Interviewer: Which surface of the target does the binder cover?

Designer: The target is a DUF2344 domain-containing protein from unclassified Candidatus Omnitrophota. The binder, a nanobody, lies across a strand, a neighbouring helix and the loops around them. All structures here, and all judgements of whether binding rises, falls or holds, are computed rather than measured.

Interviewer: The target sequence is: MKLEVVFCKKGRLRYISHLDIVRLFQRAVRRSGVNVTLSQGFTPHYKIGFSNALKLGVESEGENSIFSIDGWIGQEEFKKRINEKLPEGVKIISCKKRF

The starting nanobody is: QVQLVETGGGLVQTGGSLRLSCKASGRTSSVAAVGWFRQAPGKERDFVAKIVWSTGITTYADSVKGRFTISRDNASNMVYLLMNNLKPEDTAVYYCAAQLFYYPFENDEEDYNYWGQGTQVTVSS

Computed backbone of the complex, before any changes:
Amino acid sequence: MKLEVVFCKKGRLRYISHLDIVRLFQRAVRRSGVNVTLSQGFTPHYKIGFSNALKLGVESEGENSIFSIDGWIGQEEFKKRINEKLPEGVKIISCKKRF
Amino acid sequence: QVQLVETGGGLVQTGGSLRLSCKASGRTSSVAAVGWFRQAPGKERDFVAKIVWSTGITTYADSVKGRFTISRDNASNMVYLLMNNLKPEDTAVYYCAAQLFYYPFENDEEDYNYWGQGTQVTVSS
Repeated sequence: MKLEVVFCKKGRLRYISHLDIVRLFQRAVRRSGVNVTLSQGFTPHYKIGFSNALKLGVESEGENSIFSIDGWIGQEEFKKRINEKLPEGVKIISCKKRF
Repeated sequence: QVQLVETGGGLVQTGGSLRLSCKASGRTSSVAAVGWFRQAPGKERDFVAKIVWSTGITTYADSVKGRFTISRDNASNMVYLLMNNLKPEDTAVYYCAAQLFYYPFENDEEDYNYWGQGTQVTVSS
């Protein structure tokens, strides 16, 4: 299944790089135990796509991303489990299934 | 729908240069990144280069790094692949492809939603 996710970036975390935000989600997924699909290849990563690259120092009320999930998870359970592993300043504010 | 059309392929001598163009049309505002792939006869389609639409961040396959340059023109919805110091090993059909979501770590074909028809590049010895 795929989940379309809206997340925000605020406070001191608006100053970390785009790559650091990407790494932050990779770590949060790993720590959450959510079964996000792993990419193929020598060094696998969780399959998380972004509609835009995040800009340094700019707060955002809604950034779009997409998570590929192996199997099924409820939208509120996904949001809760990932948010518990995110630092203050980055938060998933909504998610919905994308077919 | 996004439509992609490649132009600029052809025959070129070893050490020569060629510039490929990819014109995007349709719902191009939904495109997050555009990439180039190539397929040599009897081989799998391989990643060449990618550019993020909004930021201009680029990624290259190791085999073309330093020789190829990907760029875009926001006003015309064009993506270019400048290929310098061409080698016979660069002979392939080159495809332009578009991602609706940018994947920072992966260049897998499955992550590209729309594909052009391809343009032939032949590098003679």

With each chain numbered sequentially, how do they meet?

Designer: Mostly through CDR3. The binder's F101, Y102 and Y103 follow the target strand I48 to F50, P104 and F105 reach the helix at V22, and D108, E110 and D111 form salt bridges with target K47. Each step mutates the best design so far, the parent.

Interviewer: What does S54->M + F101->L + E110->D do?

Designer: Predicted affinity decreases sharply, and no reliable complex emerges. The parent's F101 rests on target G49 to S51, S65 and I66. Leucine may cover that patch poorly, but the shorter acid at 110 or the methionine in CDR2 could also be responsible.

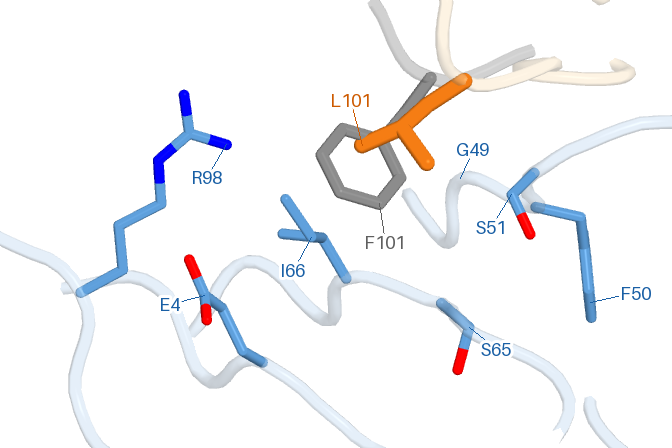
F101->L near target G49, F50, S51 and I66, with the old side chain gray, the new one orange and target residues blue. Dashes in these pictures mark polar contacts in a single prediction; the text follows the consensus of the predictions, so the two can differ.

Interviewer: And T55->S + Y102->F + P104->L?

Designer: This is predicted to strengthen binding, and becomes the parent. F102 keeps the backbone hydrogen bond to target F50 and, lacking the hydroxyl, settles against H18 and F50 to A53. L104 trades proline's contact with F50 for L19 while keeping V22. Position 55 in CDR2 still only grazes A53. Better nonpolar packing is a plausible cause, though the mutations share the credit.

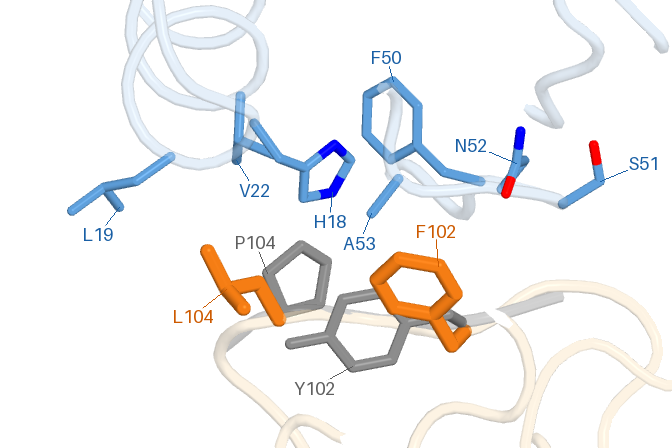
Y102->F and P104->L with target H18, L19, V22 and F50 to A53.

Interviewer: What about E106->S alone?

Designer: It is predicted to be neutral, so the parent stays. The glutamate's hydrogen bond to target S39 goes, while the binder's D108 gains one to the backbone of Q40, perhaps in compensation.

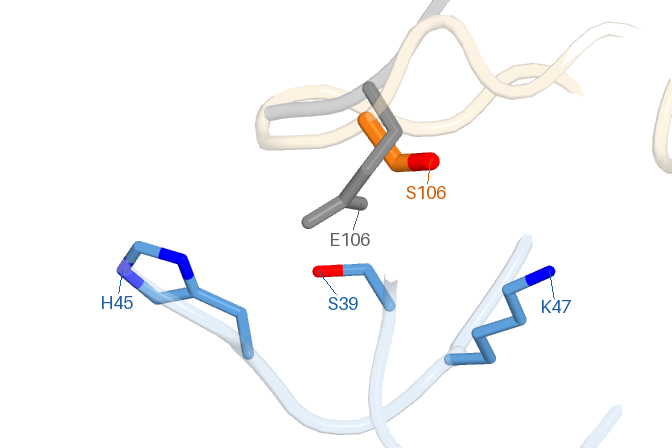
E106->S beside target S39, H45 and K47.

Interviewer: How does F101->V + F102->V + F105->L fare?

Designer: It is expected to reduce affinity greatly. The binding mode becomes uncertain, so I can only infer that smaller side chains fail to replace the rings lying on the target's strand and helix.

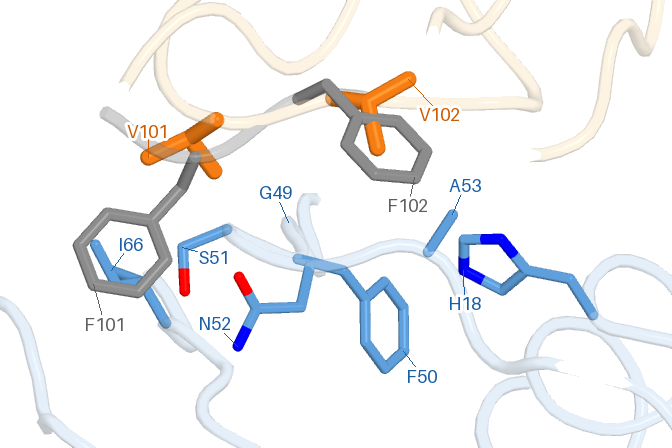
F101->V and F102->V near target H18, G49 to A53 and I66.

Interviewer: And A32->R + F105->T + E106->P?

Designer: That is predicted to be strongly deleterious, with no dependable placement of the binder. In the parent, A32 of CDR1 touches target S51, where arginine may not fit. Threonine offers L19 and V22 less nonpolar surface, and proline constrains the loop. Any of these could matter.

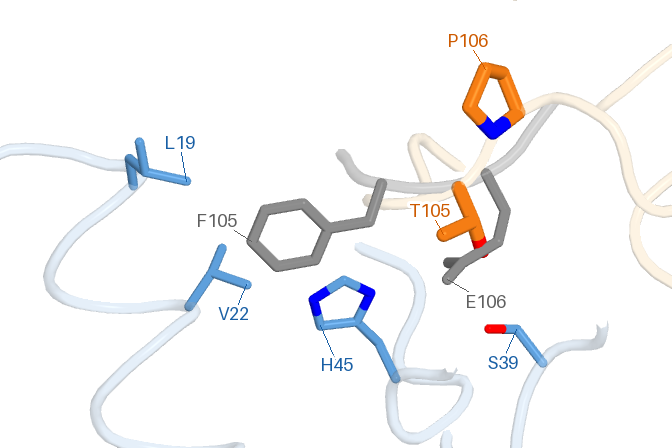
F105->T and E106->P near target L19, V22, S39 and H45.

Interviewer: What happens with S55->T + F101->Y + F102->E?

Designer: Predicted affinity falls steeply. Y101 keeps most of phenylalanine's contacts, and T55 still brushes target A53. E102 holds the backbone bond to F50 but loses the ring's packing, and L104 leaves V22. The charge at 102 is my main suspect, though it isn't isolated.

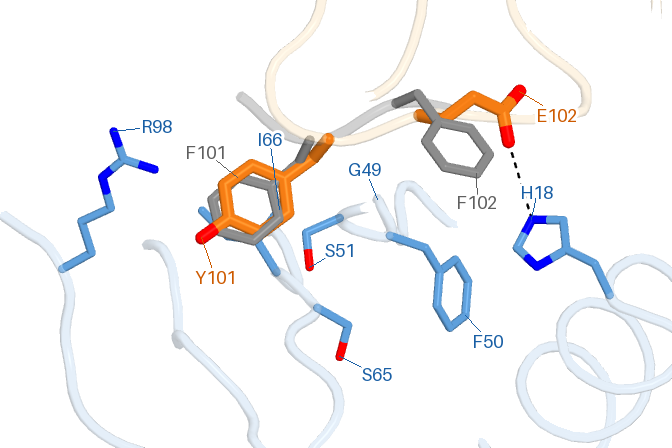
F101->Y and F102->E with target H18, G49 to S51 and I66.

Interviewer: What of I57->S + Q99->D + L100->G?

Designer: These are expected to enhance affinity, and all are carried forward. Positions 57, in CDR2, and 99 make no lasting contact before or after. G100 loses leucine's faint touch on target R98, and the binder's S54 swaps a hydrogen bond to N52 for packing. The contacts don't explain the gain, though glycine might let CDR3 bend more comfortably.

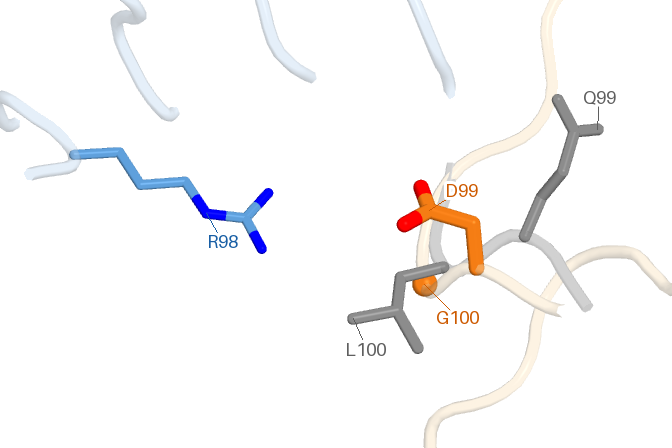
L100->G and Q99->D with target R98.

Interviewer: Suppose the hydroxyl returns, with F102->Y?

Designer: That is predicted to weaken binding substantially. Tyrosine gains hydrogen bonds to target H18 and the backbone of A53, but loses packing against H18, S51 and A53. As the only mutation, it suggests that a snug nonpolar ring is worth more here than added hydrogen bonds.

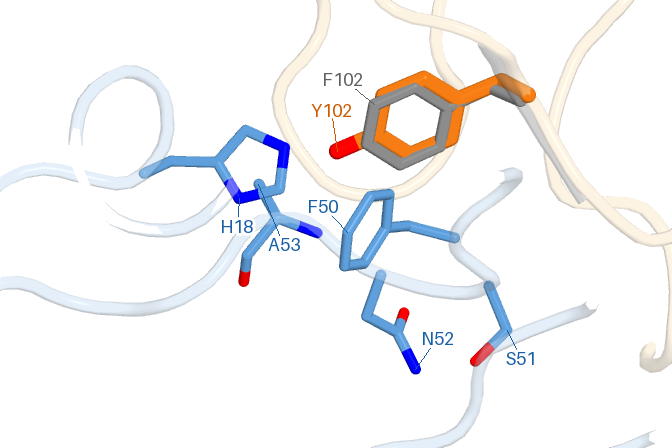
F102->Y among target H18 and F50 to A53.

Interviewer: And F102->R + Y103->F + D111->N?

Designer: A large decrease in affinity is predicted, without a trustworthy structure. Arginine puts a charge where the nonpolar ring sat, and asparagine cannot keep the salt bridge to target K47. The effect of removing Y103's hydroxyl can't be separated from those.

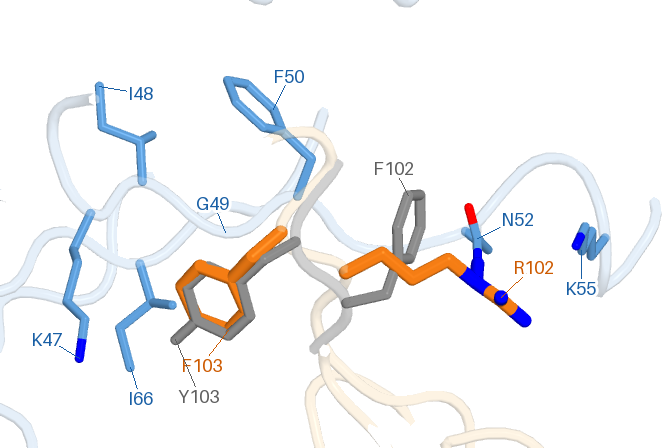
F102->R and Y103->F near target K47 to F50 and N52.

Interviewer: Where does S55->Q + F102->V + L104->D lead?

Designer: To much lower predicted affinity. Q55 gains contact with target A53, and D104 hydrogen-bonds to H18. But D104 gives up L19 and V22, V102 retains only its backbone bond, and the binder's S54 loses its hold on N52 and A53. The polar gains apparently cannot repay the lost packing.

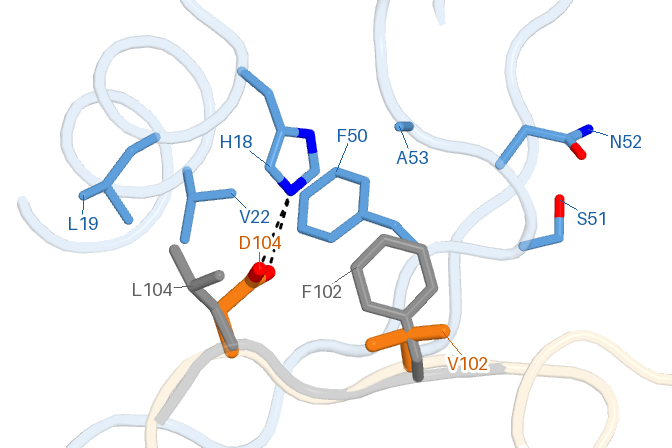
F102->V and L104->D with target H18, L19, V22 and F50 to A53.

Interviewer: How about F101->G + D108->V + D111->G?

Designer: The combination is predicted to be highly deleterious, and the binder finds no convincing position. It removes both the ring over target G49 and the aspartates paired with K47, so either loss could be the cause.

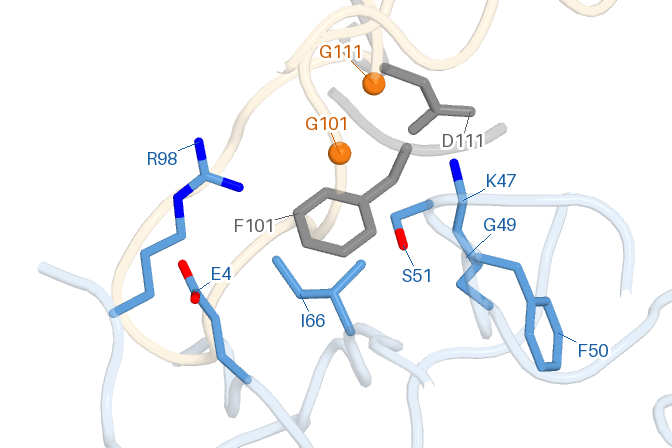
F101->G and D111->G, overlaid on the parent's pose, near target K47, G49 to S51 and I66.

Interviewer: And F101->P + Y103->M + D108->E?

Designer: Binding is predicted to weaken greatly, again with no reliable complex. Glutamate keeps the charge facing target K47, so I suspect the loss of the rings along the strand, or proline distorting the adjacent backbone pairing with F50.

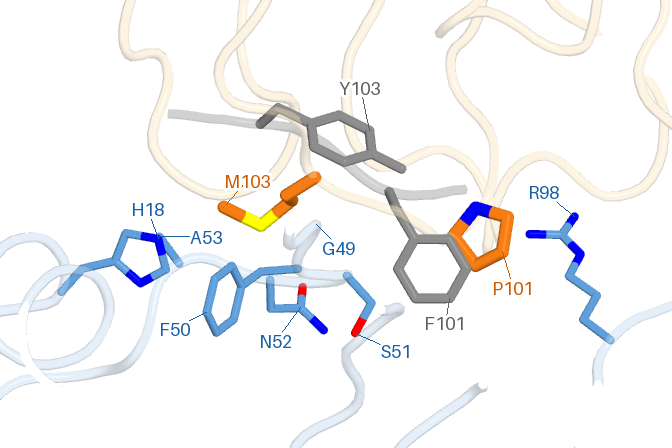
F101->P and Y103->M, overlaid on the parent's pose, near target G49 to A53.

Interviewer: What comes of G100->R + Y103->L + F105->V?

Designer: Affinity is expected to drop markedly. R100 forms a salt bridge with target E4 but sits near the likewise positive R98. L103 keeps tyrosine's contacts with K47 to G49. V105 still touches H45 but no longer reaches L19, V22 or Q26, and the binder's E106 loses its bond to S39. Repulsion and lost helix coverage may both contribute.

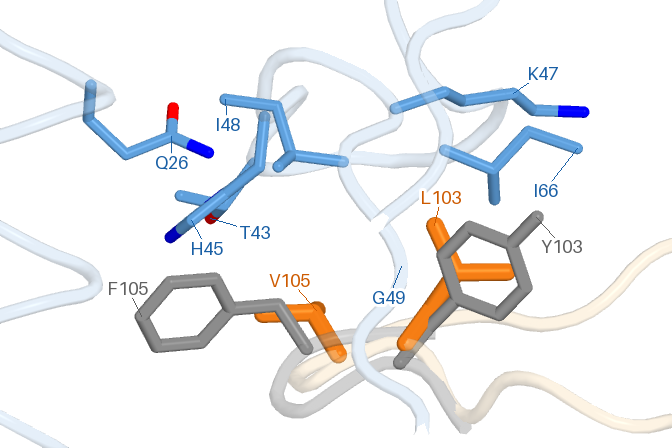
Y103->L and F105->V with target Q26, H45 and K47 to G49.

Interviewer: What does E106->S do in the current parent?

Designer: Here it is predicted to be beneficial, and it is kept. Serine again gives up the hydrogen bond to target S39, and D108 again engages Q40. This time the backbone of the binder's F105 also bonds to S39. The smaller residue may let the loop settle closer, but the earlier neutral result suggests the benefit depends on the surrounding sequence.

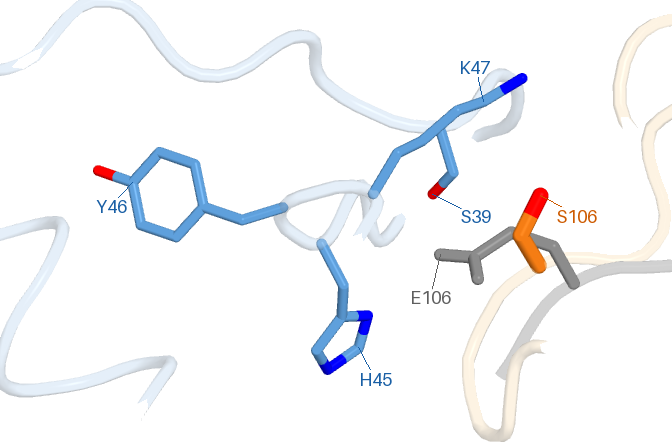
E106->S beside target S39 and H45 to K47.

Interviewer: And F101->Y + Y103->W + D111->V?

Designer: Predicted affinity decreases a great deal, and the pose is unresolved. Y101 was accommodated in an earlier model, albeit of a much poorer design. Tryptophan may crowd the strand, and valine removes a salt bridge to target K47, but I can't apportion the loss.

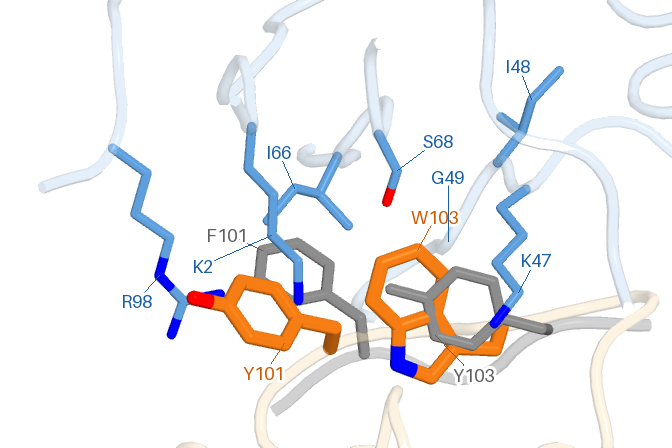
F101->Y and Y103->W, overlaid on the parent's pose, near target K47 to G49 and I66.

Interviewer: What about F102->N alone?

Designer: It is expected to reduce affinity severely. The backbone bond to target F50 survives, but the packing from H18 to A53 disappears. The binder's L104 also loses L19, and F105 loses Q26, so the ring seems to help position its neighbours.

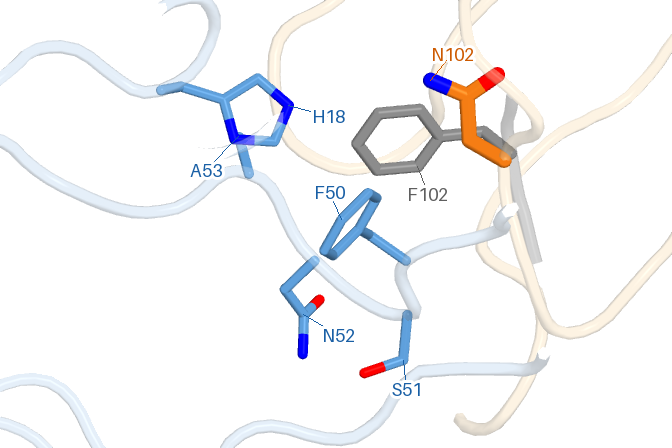
F102->N among target H18 and F50 to A53.

Interviewer: Which design is best overall?

Designer: The one carrying T55->S + I57->S + Q99->D + L100->G + Y102->F + P104->L + E106->S. Its interface is confidently modelled, and its predicted affinity is far above the starting design's.

Its sequence is: QVQLVETGGGLVQTGGSLRLSCKASGRTSSVAAVGWFRQAPGKERDFVAKIVWSSGSTTYADSVKGRFTISRDNASNMVYLLMNNLKPEDTAVYYCAADGFFYLFSNDEEDYNYWGQGTQVTVSS

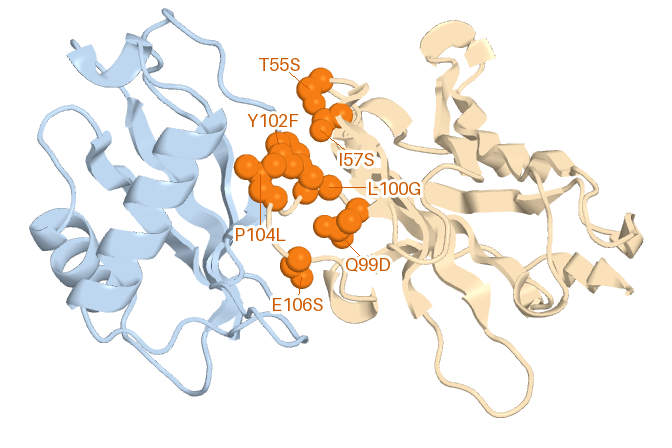
The whole final complex, with the target pale blue, the binder pale orange and side chains that differ from the start as orange spheres.

Interviewer: So what does this target want from a binder?

Designer: The predictions favor a continuous run of aromatic and nonpolar side chains in CDR3. The clearest case is phenylalanine at 102, nestled between target H18 and F50 to A53, with its backbone bonded to F50. Around it, F101 and Y103 cover the strand, while L104 and F105 cover L19 and V22 on the helix, although those positions were only changed in combinations. The best design also keeps aspartates at 108 and 111 facing target K47, with small residues at 100 and 106.

The predictions disfavor polar groups at 102, even a single hydroxyl. They also caution against combinations that shrink the rings, remove the acids near K47 or trade nonpolar packing for a new hydrogen bond or salt bridge.